The nanobody covers a mostly helical surface of acylphosphatase, where leucine and tryptophan side chains lie among polar and charged groups, together with a few adjoining loop residues. All structures here are computed, and each statement about binding is a prediction drawn from the modeled interface, not a measurement.

Target sequence: MAAAAPSNSASGRDGSGSERQTVRASIRGVVQGVFYRAWTKETADSLGLDGWVRNLPDGSVEAVFSGPSSSVDQMLTLSKRGPKSARVEQVDVEPYKDDVGKGFEVKRGKY

Starting nanobody: EVQLVESGGGVVQPGGSLRLSCVASRISLSPLAIAWYRQTPGNQRDWLATITDSGFTVYADSVKGRFTVSRDNAKNTVYLQMNSLRPEDTALYYCRDLFDGYWGQGTLVTVSS

This is the structural model for those sequences.
């Protein structure tokens, strides 16, 4: 699969040191059927982030992003735009406490 | 027609430097996030570096400290400055638009004596 990028050894600019965060994002709008999950994985990989993304039955996308705090913040900013076909209306963010493992994956949606 | 085109590859000795260019046609790069990848035969493409539209940069550990990504929006170009090149940096190098872009055709870098 497209996980060739070094998932957890990539790091952002070393500005605030090693501060890390892990967040859950709830992404709403026209975000399913528009390549949003594939886009999320590619973008997270290119920011060196760990986590996952999946579709939820209510039409939203759920993601977890883990890594350097500045890289997570950039991912969240980019997620408000998404790929060209998406229309993101809202991104809600909360801290996430579970382990996410190395790398970024597309998970099967909950049904 | 929108294209990203890489250039600047070539043959260089170990310890040498090259600057790669990624030029867009028919679109502005300024609102885009651009990432560099490389690929050796038989392997998947490896992510190297990303520069966002705001100028935030991030690097893979394998190139951190040796490679620098930058952008010149007036020239509609993103650069990858590669210093202290090693034989294992030999690969086909690609740039990619992270939002909706296609891959470029790649530019070949060969590091050998």
């Amino acid at each position: 699969m497209a996980a060739a990028a070094p998932s957890n050894s990539a790091s952002g600019r070393d500005g605030s040191g090693s501060e890390r965060q892990t967040v859950r994002a709830s992404i709403r709008g026209v975000v399913q059927g528009v390549f949003y999950r594939a886009w999320t994985k590619e973008t997270a990989d290119s920011l060196g982030l760990d986590g996952w993304v999946r579709n939820l039955p209510d039409g939203s996308v759920e993601a977890v992003f883990s890594g350097p705090s500045s890289s997570v913040d950039q991912m969240l900013t980019l997620s408000k735009r998404g790929p060209k076909s998406a229309r993101v209306e809202q991104v809600d963010v909360e801290p996430y406490k579970d382990d996410v493992g190395k790398g970024f994956e597309v998970k099967r949606g909950k049904y | 027609e929108v294209q990203l085109v890489e250039s600047g590859g070539g043959v260089v000795q170990p310890g040498g430097s090259l600057r790669l260019s990624c030029v867009a046609s028919r679109i502005s790069l300024s609102p885009l996030a651009i990432a560099w990848y490389r690929q050796t035969p038989g392997n998947q493409r490896d992510w190297l570096a990303t520069i966002t539209d705001s100028g935030f940069t991030v690097y893979a550990d394998s190139v951190k400290g040796r490679f620098t990504v930058s952008r010149d929006n007036a020239k509609n170009t993103v650069y990858l400055q590669m210093n202290s090149l090693r034989p294992e940096d030999t690969a086909l190098y690609y740039c990619r638009d992270l939002f909706d872009g296609y891959w470029g055709q790649g530019t070949l870098v060969t590091v050998s004596s």

Numbering runs sequentially along each chain and follows no antibody scheme. At the start, binder Tyr37, Trp47 and Thr50 hydrogen-bond to target Ser46, while binder Phe99 rests against target Trp39, Leu78 and Arg81. Each candidate carries substitutions in the binder and is compared with the baseline, the best design so far.

Candidate 1 combines T52Q in CDR2 with R96T in CDR3. Thr52 grazes target Gln74, and Arg96 just reaches target Glu42. The pair is predicted to impair binding severely, and no reliable pose emerges. A longer side chain at 52 or the loss of charge near the glutamate could be responsible.

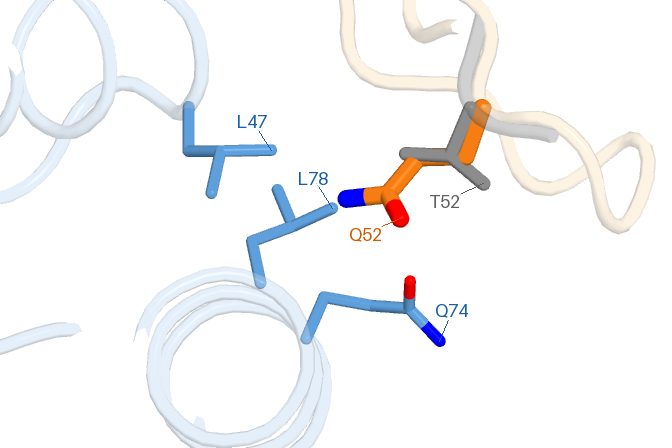
T52Q overlaid on the baseline pose near target Leu47, Gln74 and Leu78, with the old side chain gray, the new one orange and target residues blue. The close-ups each come from a single predicted structure, whose polar contacts are dashed; the discussion ignores those that don't recur across predictions.

Candidate 2 carries F56V in CDR2 and D100H in CDR3. Phe56 lies against target Ser70 and Gln74, and Asp100 against target Lys84. Predicted binding is greatly impaired. The binder cannot be placed with confidence, perhaps because valine lacks the ring's reach and histidine removes a negative charge beside the lysine.

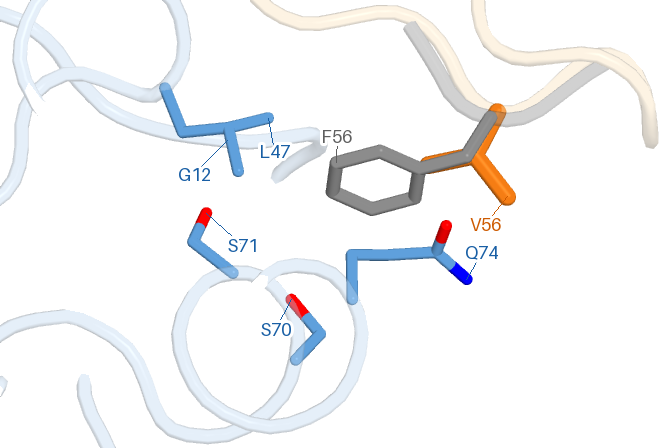
F56V overlaid on the baseline pose near target Ser70, Ser71 and Gln74.

Candidate 3 makes two CDR2 substitutions, T50Q and F56N, replacing the threonine bonded to the backbone of target Ser46 and the ring beside target Gln74. These are predicted to impair binding sharply. The pose is uncertain, but glutamine may be too long to preserve the bond, and asparagine offers little packing surface.

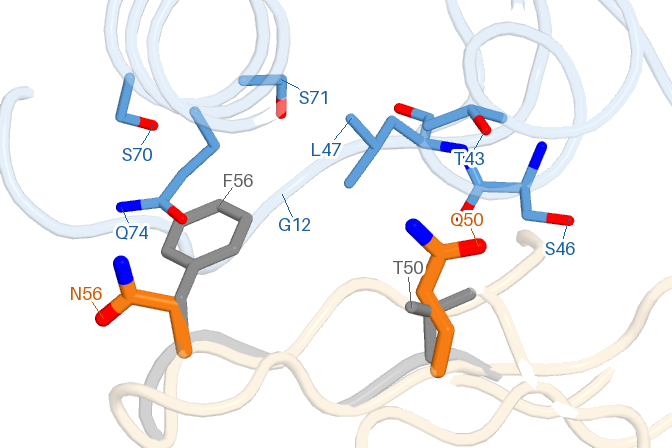
T50Q and F56N overlaid on the baseline pose near target Ser46, Leu47, Ser70 and Gln74.

Candidate 4 alters CDR3 with L98I and D100E. Leu98 touches target Ser46 and bonds through its backbone to target Trp39, while Asp100 meets target Lys84. Predicted binding is essentially unchanged, and the baseline stays. Ile98 keeps the backbone bond but leans on target Thr43, Glu100 retains the lysine contact, and binder Tyr37 loses its bond to target Ser46. Conserving hydrophobicity and charge seems sufficient here.

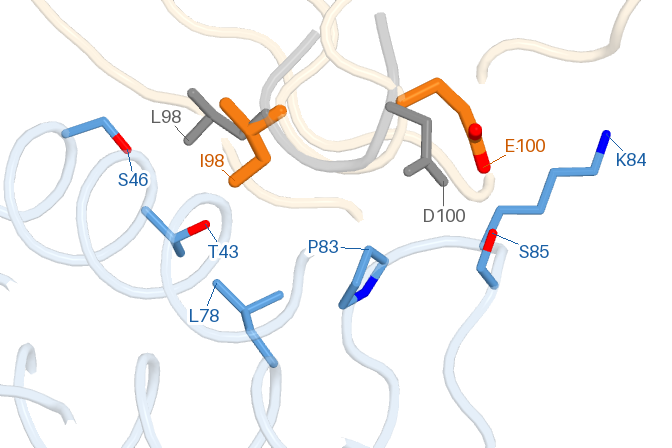
L98I and D100E near target Thr43, Ser46 and Lys84.

Candidate 5 introduces T57L at a CDR2 position with no stable target contact. It is predicted to improve binding and becomes the baseline. Leu57 has no lasting contact either, but the pose shifts: binder Ser54 gains a hydrogen bond to target Gln74, and binder Leu98 leaves target Ser46. The benefit is probably indirect, arising from how the loop sits.

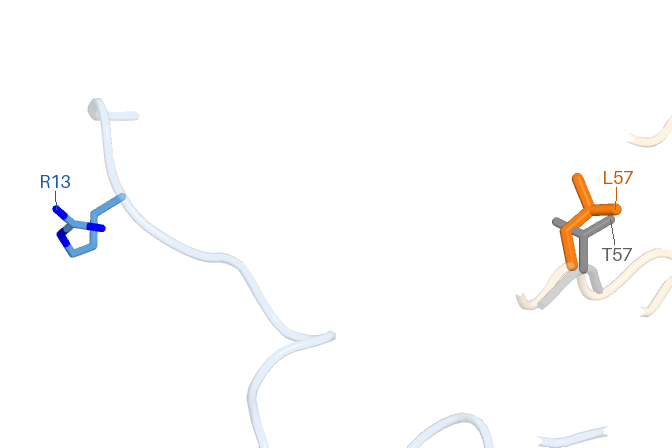
T57L with target Arg13.

Candidate 6 pairs D53P in CDR2 with the reversion L57T. Asp53 brushes target Leu78 and Arg81, whereas Leu57 has no steady partner. The combination is predicted to impair binding heavily and yields no dependable pose. It removes the preceding gain, and proline may also constrain the loop unfavorably.

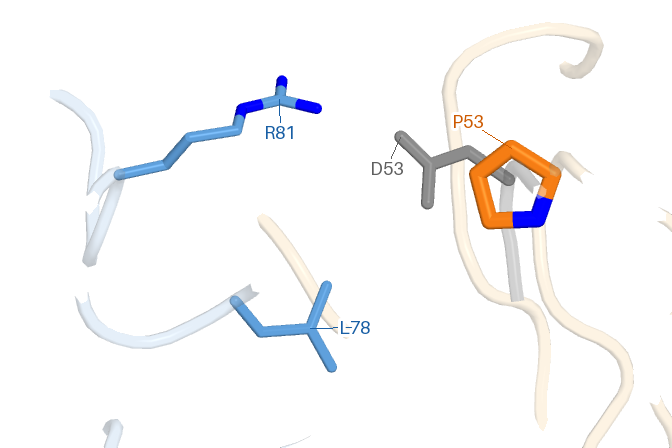
D53P overlaid on the baseline pose near target Leu78 and Arg81.

In candidate 7, T50Q and L98W replace residues that hydrogen-bond to target Ser46 and Trp39, respectively. A large impairment of binding is predicted, with no well-defined complex. Both side chains grow, so crowding against this target helix is plausible.

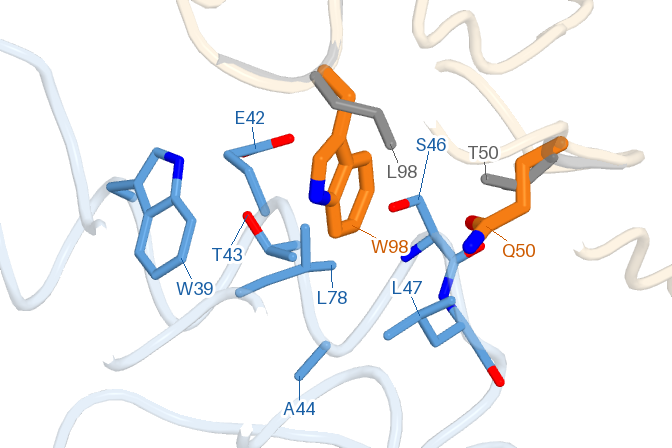
L98W and T50Q overlaid on the baseline pose near target Trp39, Thr43 and Ser46.

Candidate 8 carries F56R and D100A. Phe56 now contacts target Leu47, Ser70, Ser71 and Gln74, while Asp100 only skims target Lys84. The substitutions are predicted to impair binding strongly. No reliable pose is found; flexible, charged arginine may be a poor replacement for the ring, although the alanine could also contribute.

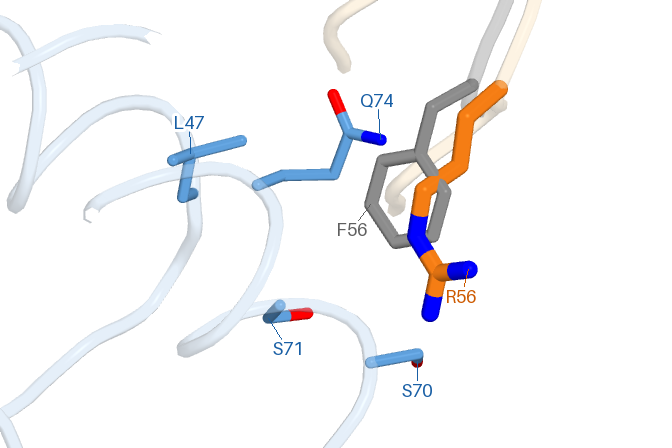
F56R overlaid on the baseline pose near target Leu47, Ser70, Ser71 and Gln74.

Candidate 9 makes D53P alone, removing the aspartate at the edge of target Leu78 and Arg81. This is predicted to impair binding. In a shifted pose, binder Pro53 and Ala33 settle against target Leu78, and binder Asp100 against target Lys84. However, binder Trp47 loses target Leu47 and Gly48, and binder Phe56 also loses that leucine. The losses apparently outweigh the new packing.

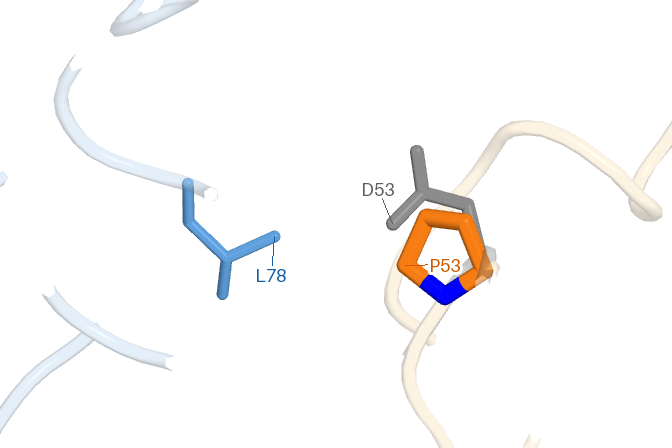
D53P beside target Leu78, with the baseline binder overlaid on the new pose.

Candidate 10 adds a hydroxyl to two rings through F56Y and F99Y. Phe56 covers target Leu47, Ser70, Ser71 and Gln74, and Phe99 in CDR3 covers target Trp39, Leu78 and Arg81. Binding is predicted to stay about level, so neither is kept. Tyr56 hydrogen-bonds to the side chain and backbone of target Ser71 but leaves target Leu47, and Tyr99 loses target Trp39. Gains and losses may cancel.

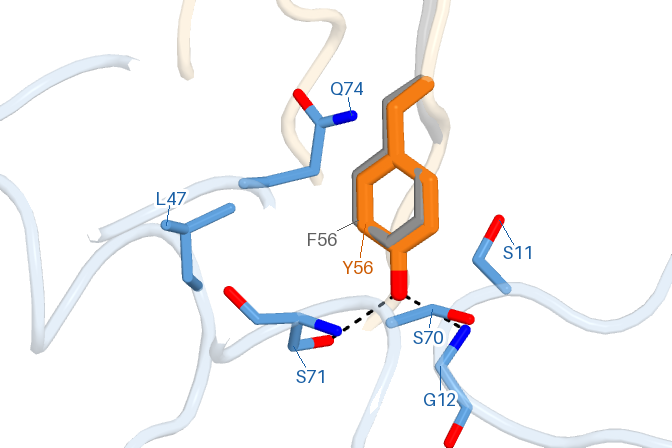
F56Y near target Leu47, Ser70, Ser71 and Gln74.

Candidate 11 lengthens two CDR2 side chains with T52Q and V58M. Thr52 now hydrogen-bonds to target Gln74, and Val58 sits against target Leu47. Predicted binding is severely impaired, and the pose is unresolved. These close contacts may require compact, branched residues, though neither substitution is tested alone.

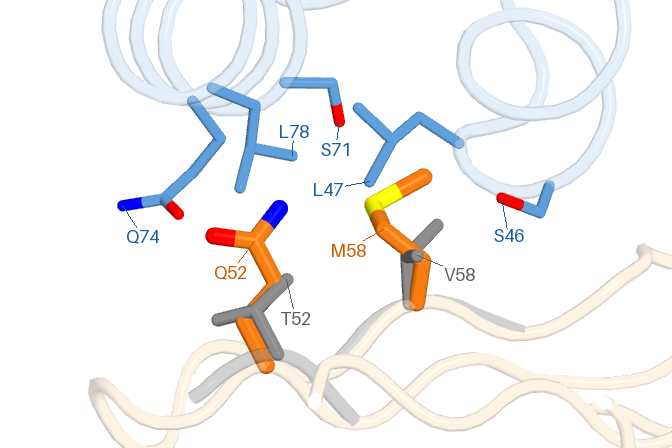
V58M and T52Q overlaid on the baseline pose near target Leu47, Gln74 and Leu78.

Candidate 12 joins P31S in CDR1 to D53P. Pro31 has no persistent contact in this baseline, and Asp53 lightly touches target Leu78 and Arg81. Together they are predicted to improve binding, and both are carried forward. The Ser31 backbone bonds to target Arg81, as Pro31 did at the start, and Pro53 meets target Leu78. As the pose shifts, binder Thr52, Leu98 and Asp100 gain packing against target Gln74, Ser46 and Lys84, respectively, while binder Phe56 leaves target Leu47. Since D53P alone is unfavorable, Ser31 makes the difference in this context, possibly by freeing CDR1 to accommodate a stiffer CDR2.

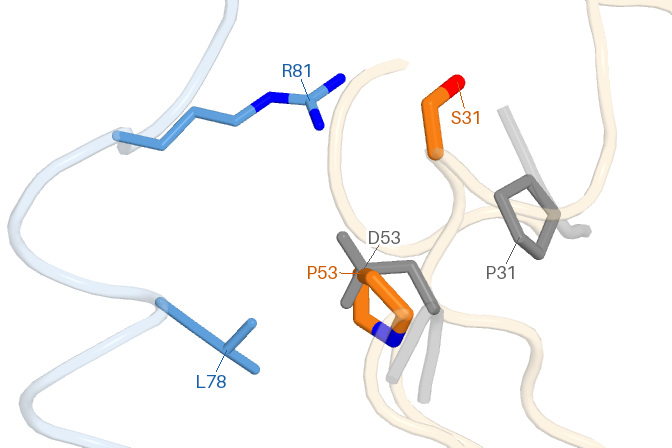
D53P and P31S near target Leu78 and Arg81.

Candidate 13 removes two CDR2 hydroxyls through T50V and S54G. Thr50 bonds to the backbone of target Ser46, and Ser54 to target Gln74. The pair is predicted to impair binding greatly, leaving no trustworthy pose. Valine nearly matches threonine in shape, which suggests that lost hydrogen bonding matters, although glycine may also loosen the loop.

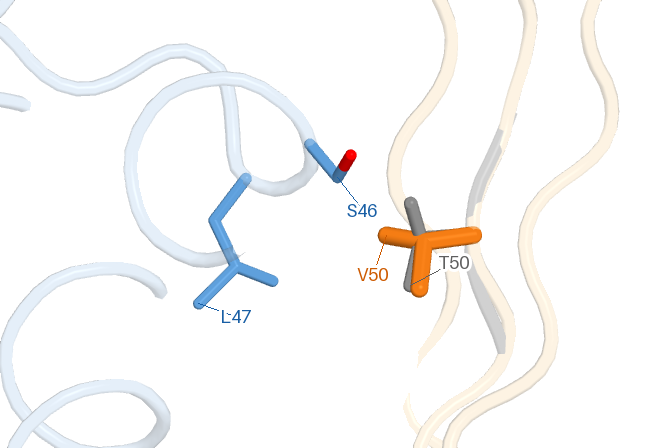
T50V overlaid on the baseline pose near target Ser46 and Leu47.

Candidate 14 combines L29I in CDR1 with F56Y. Leu29 makes no steady contact, and Phe56 lies on target Ser70, Ser71 and Gln74. An improvement in binding is predicted, making this the baseline. The pose shifts, with Ile29 still lacking a partner, while Tyr56 keeps the ring's packing and bonds to the side chain and backbone of target Ser71. Those bonds are a plausible cause, with binder Phe99 intact this time, but an indirect contribution from Ile29 cannot be excluded.

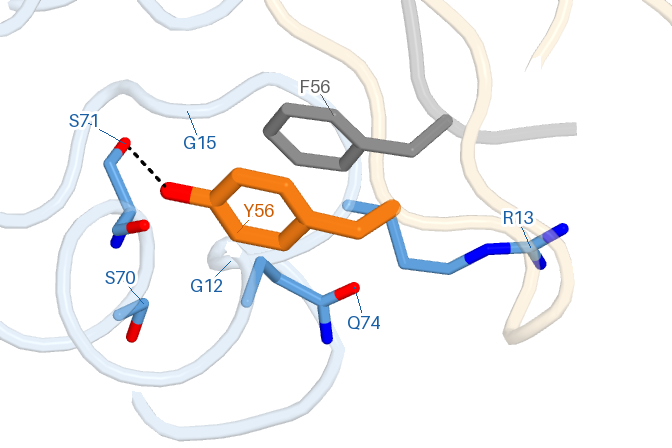
F56Y near target Ser70, Ser71 and Gln74.

Candidate 15 places A33Q in CDR1, where alanine abuts target Leu78. The substitution is predicted to impair binding. Gln33 keeps that contact and bonds to target Trp39 and Thr43, and binder Tyr56 gains contacts with target Leu47 and Ser70. Yet the altered pose separates binder Tyr37 and Leu98 from target Ser46. The larger residue may make its bonds at the expense of the surrounding fit.

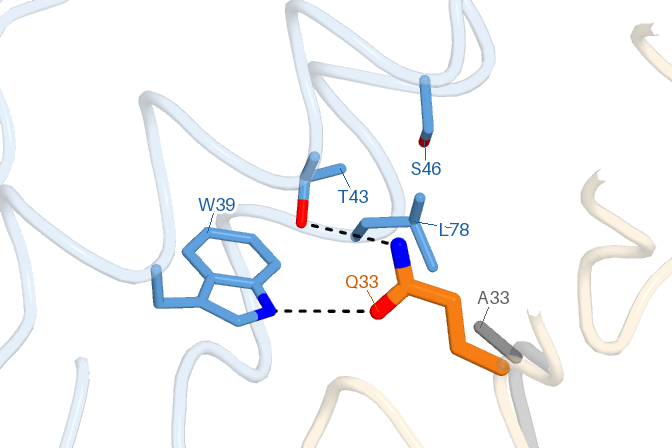
A33Q near target Trp39, Thr43, Ser46 and Leu78.

Candidate 16 makes V58N, replacing the valine that rests on target Leu47. Predicted binding is sharply impaired. Asn58 still touches the leucine and bonds to the backbone of target Asp45 and Ser46, but the binder moves. Its Tyr37 and Leu98 lose target Ser46, and its Tyr56 loses the bond to the backbone of target Ser71. The new polar contacts seem to compete with a better arrangement.

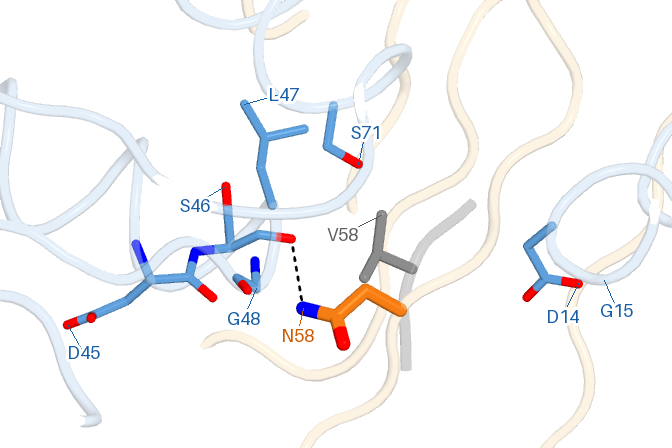
V58N near target Asp45, Ser46, Leu47 and Ser71.

Candidate 17 introduces Y56S at the tyrosine that spans target Ser70, Ser71 and Gln74. It is predicted to impair binding drastically, and no credible pose remains. A hydroxyl alone appears insufficient: the ring probably supplies both packing and the reach to target Ser71.

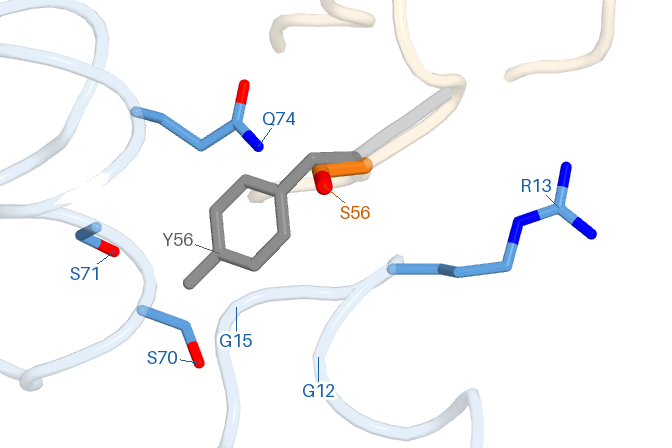
Y56S overlaid on the baseline pose near target Ser70, Ser71 and Gln74.

Candidate 18 carries G55Y and R96Y. Gly55 in CDR2 has no stable partner, whereas Arg96 now forms a salt bridge with target Glu42. The prediction is a large impairment of binding. Tyr55 finds no steady contact, Tyr96 makes a hydrogen bond to the glutamate, and binder Pro53 leaves target Leu78 as the pose shifts. Losing either the charge pair or glycine's backbone freedom could explain this.

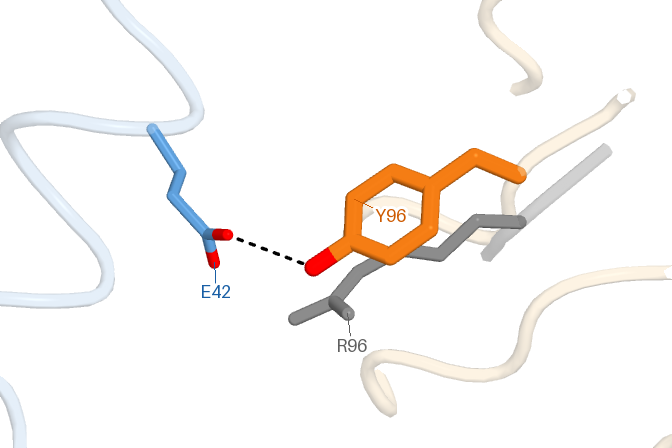
R96Y beside target Glu42.

Candidate 19 makes L98I alone. Leu98 now fits against target Glu42, Thr43 and Ser46, with its backbone bonded to target Trp39. The change is predicted to impair binding strongly. Ile98 retains the bond but packs only against target Thr43, and the shifted pose parts binder Pro53 from target Leu78. The same substitution was tolerated alongside D100E in candidate 4, so the branching of the side chain may matter more once leucine has a broader fit to lose.

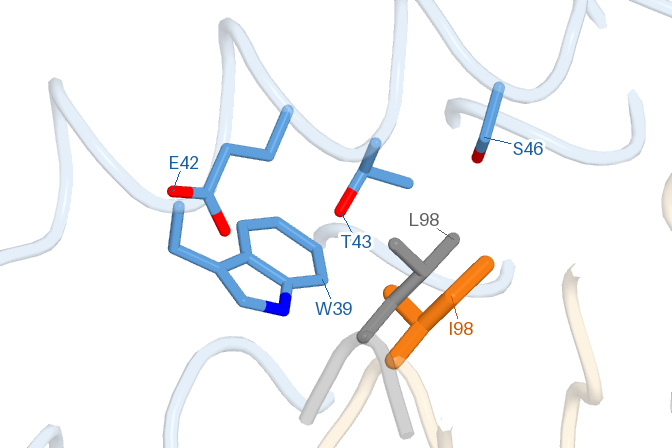
L98I near target Trp39, Glu42, Thr43 and Ser46.

The best design overall is candidate 14, which carries L29I, P31S, D53P, F56Y and T57L. Together these substitutions are predicted to improve binding greatly over the start, and the interface is modeled with confidence.

Final nanobody: EVQLVESGGGVVQPGGSLRLSCVASRISISSLAIAWYRQTPGNQRDWLATITPSGYLVYADSVKGRFTVSRDNAKNTVYLQMNSLRPEDTALYYCRDLFDGYWGQGTLVTVSS

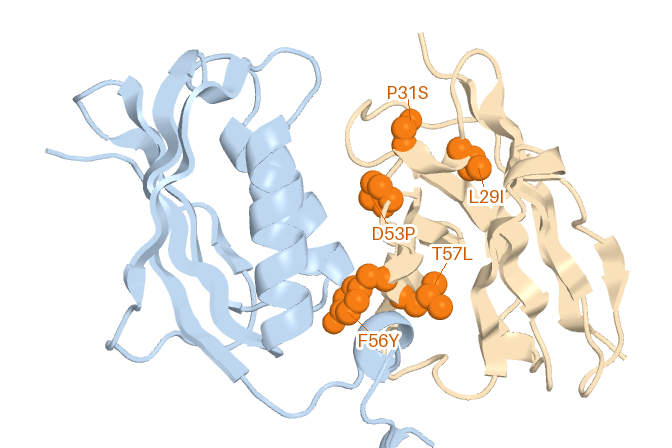
The final complex, with the target pale blue, the binder pale orange and side chains that differ from the start as orange spheres.

On this target, the predictions favor a close fit around Ser46, which takes hydrogen bonds from binder Tyr37, Trp47 and Thr50. Nearby, they favor binder leucine at 98 along the helix, a compact nonpolar residue at 58 against target Leu47, and probably a positive charge at 96 opposite target Glu42. Target Leu78 is covered by binder Ala33, Pro53 and Phe99, with the proline favored only alongside Ser31. Binder position 56 appears to need an aromatic ring, with tyrosine able to bond to target Ser71, while short hydroxyl side chains at 52 and 54 suit target Gln74. Leucine at binder position 57 is favored despite making no steady contact.

The predictions argue against removing the ring at 56, enlarging the compact residues at 33, 50 and 52, or reshaping Leu98, although the evidence at 50 and 52 comes only from paired substitutions. They also disfavor extra hydrogen bonds that come at the cost of the established fit.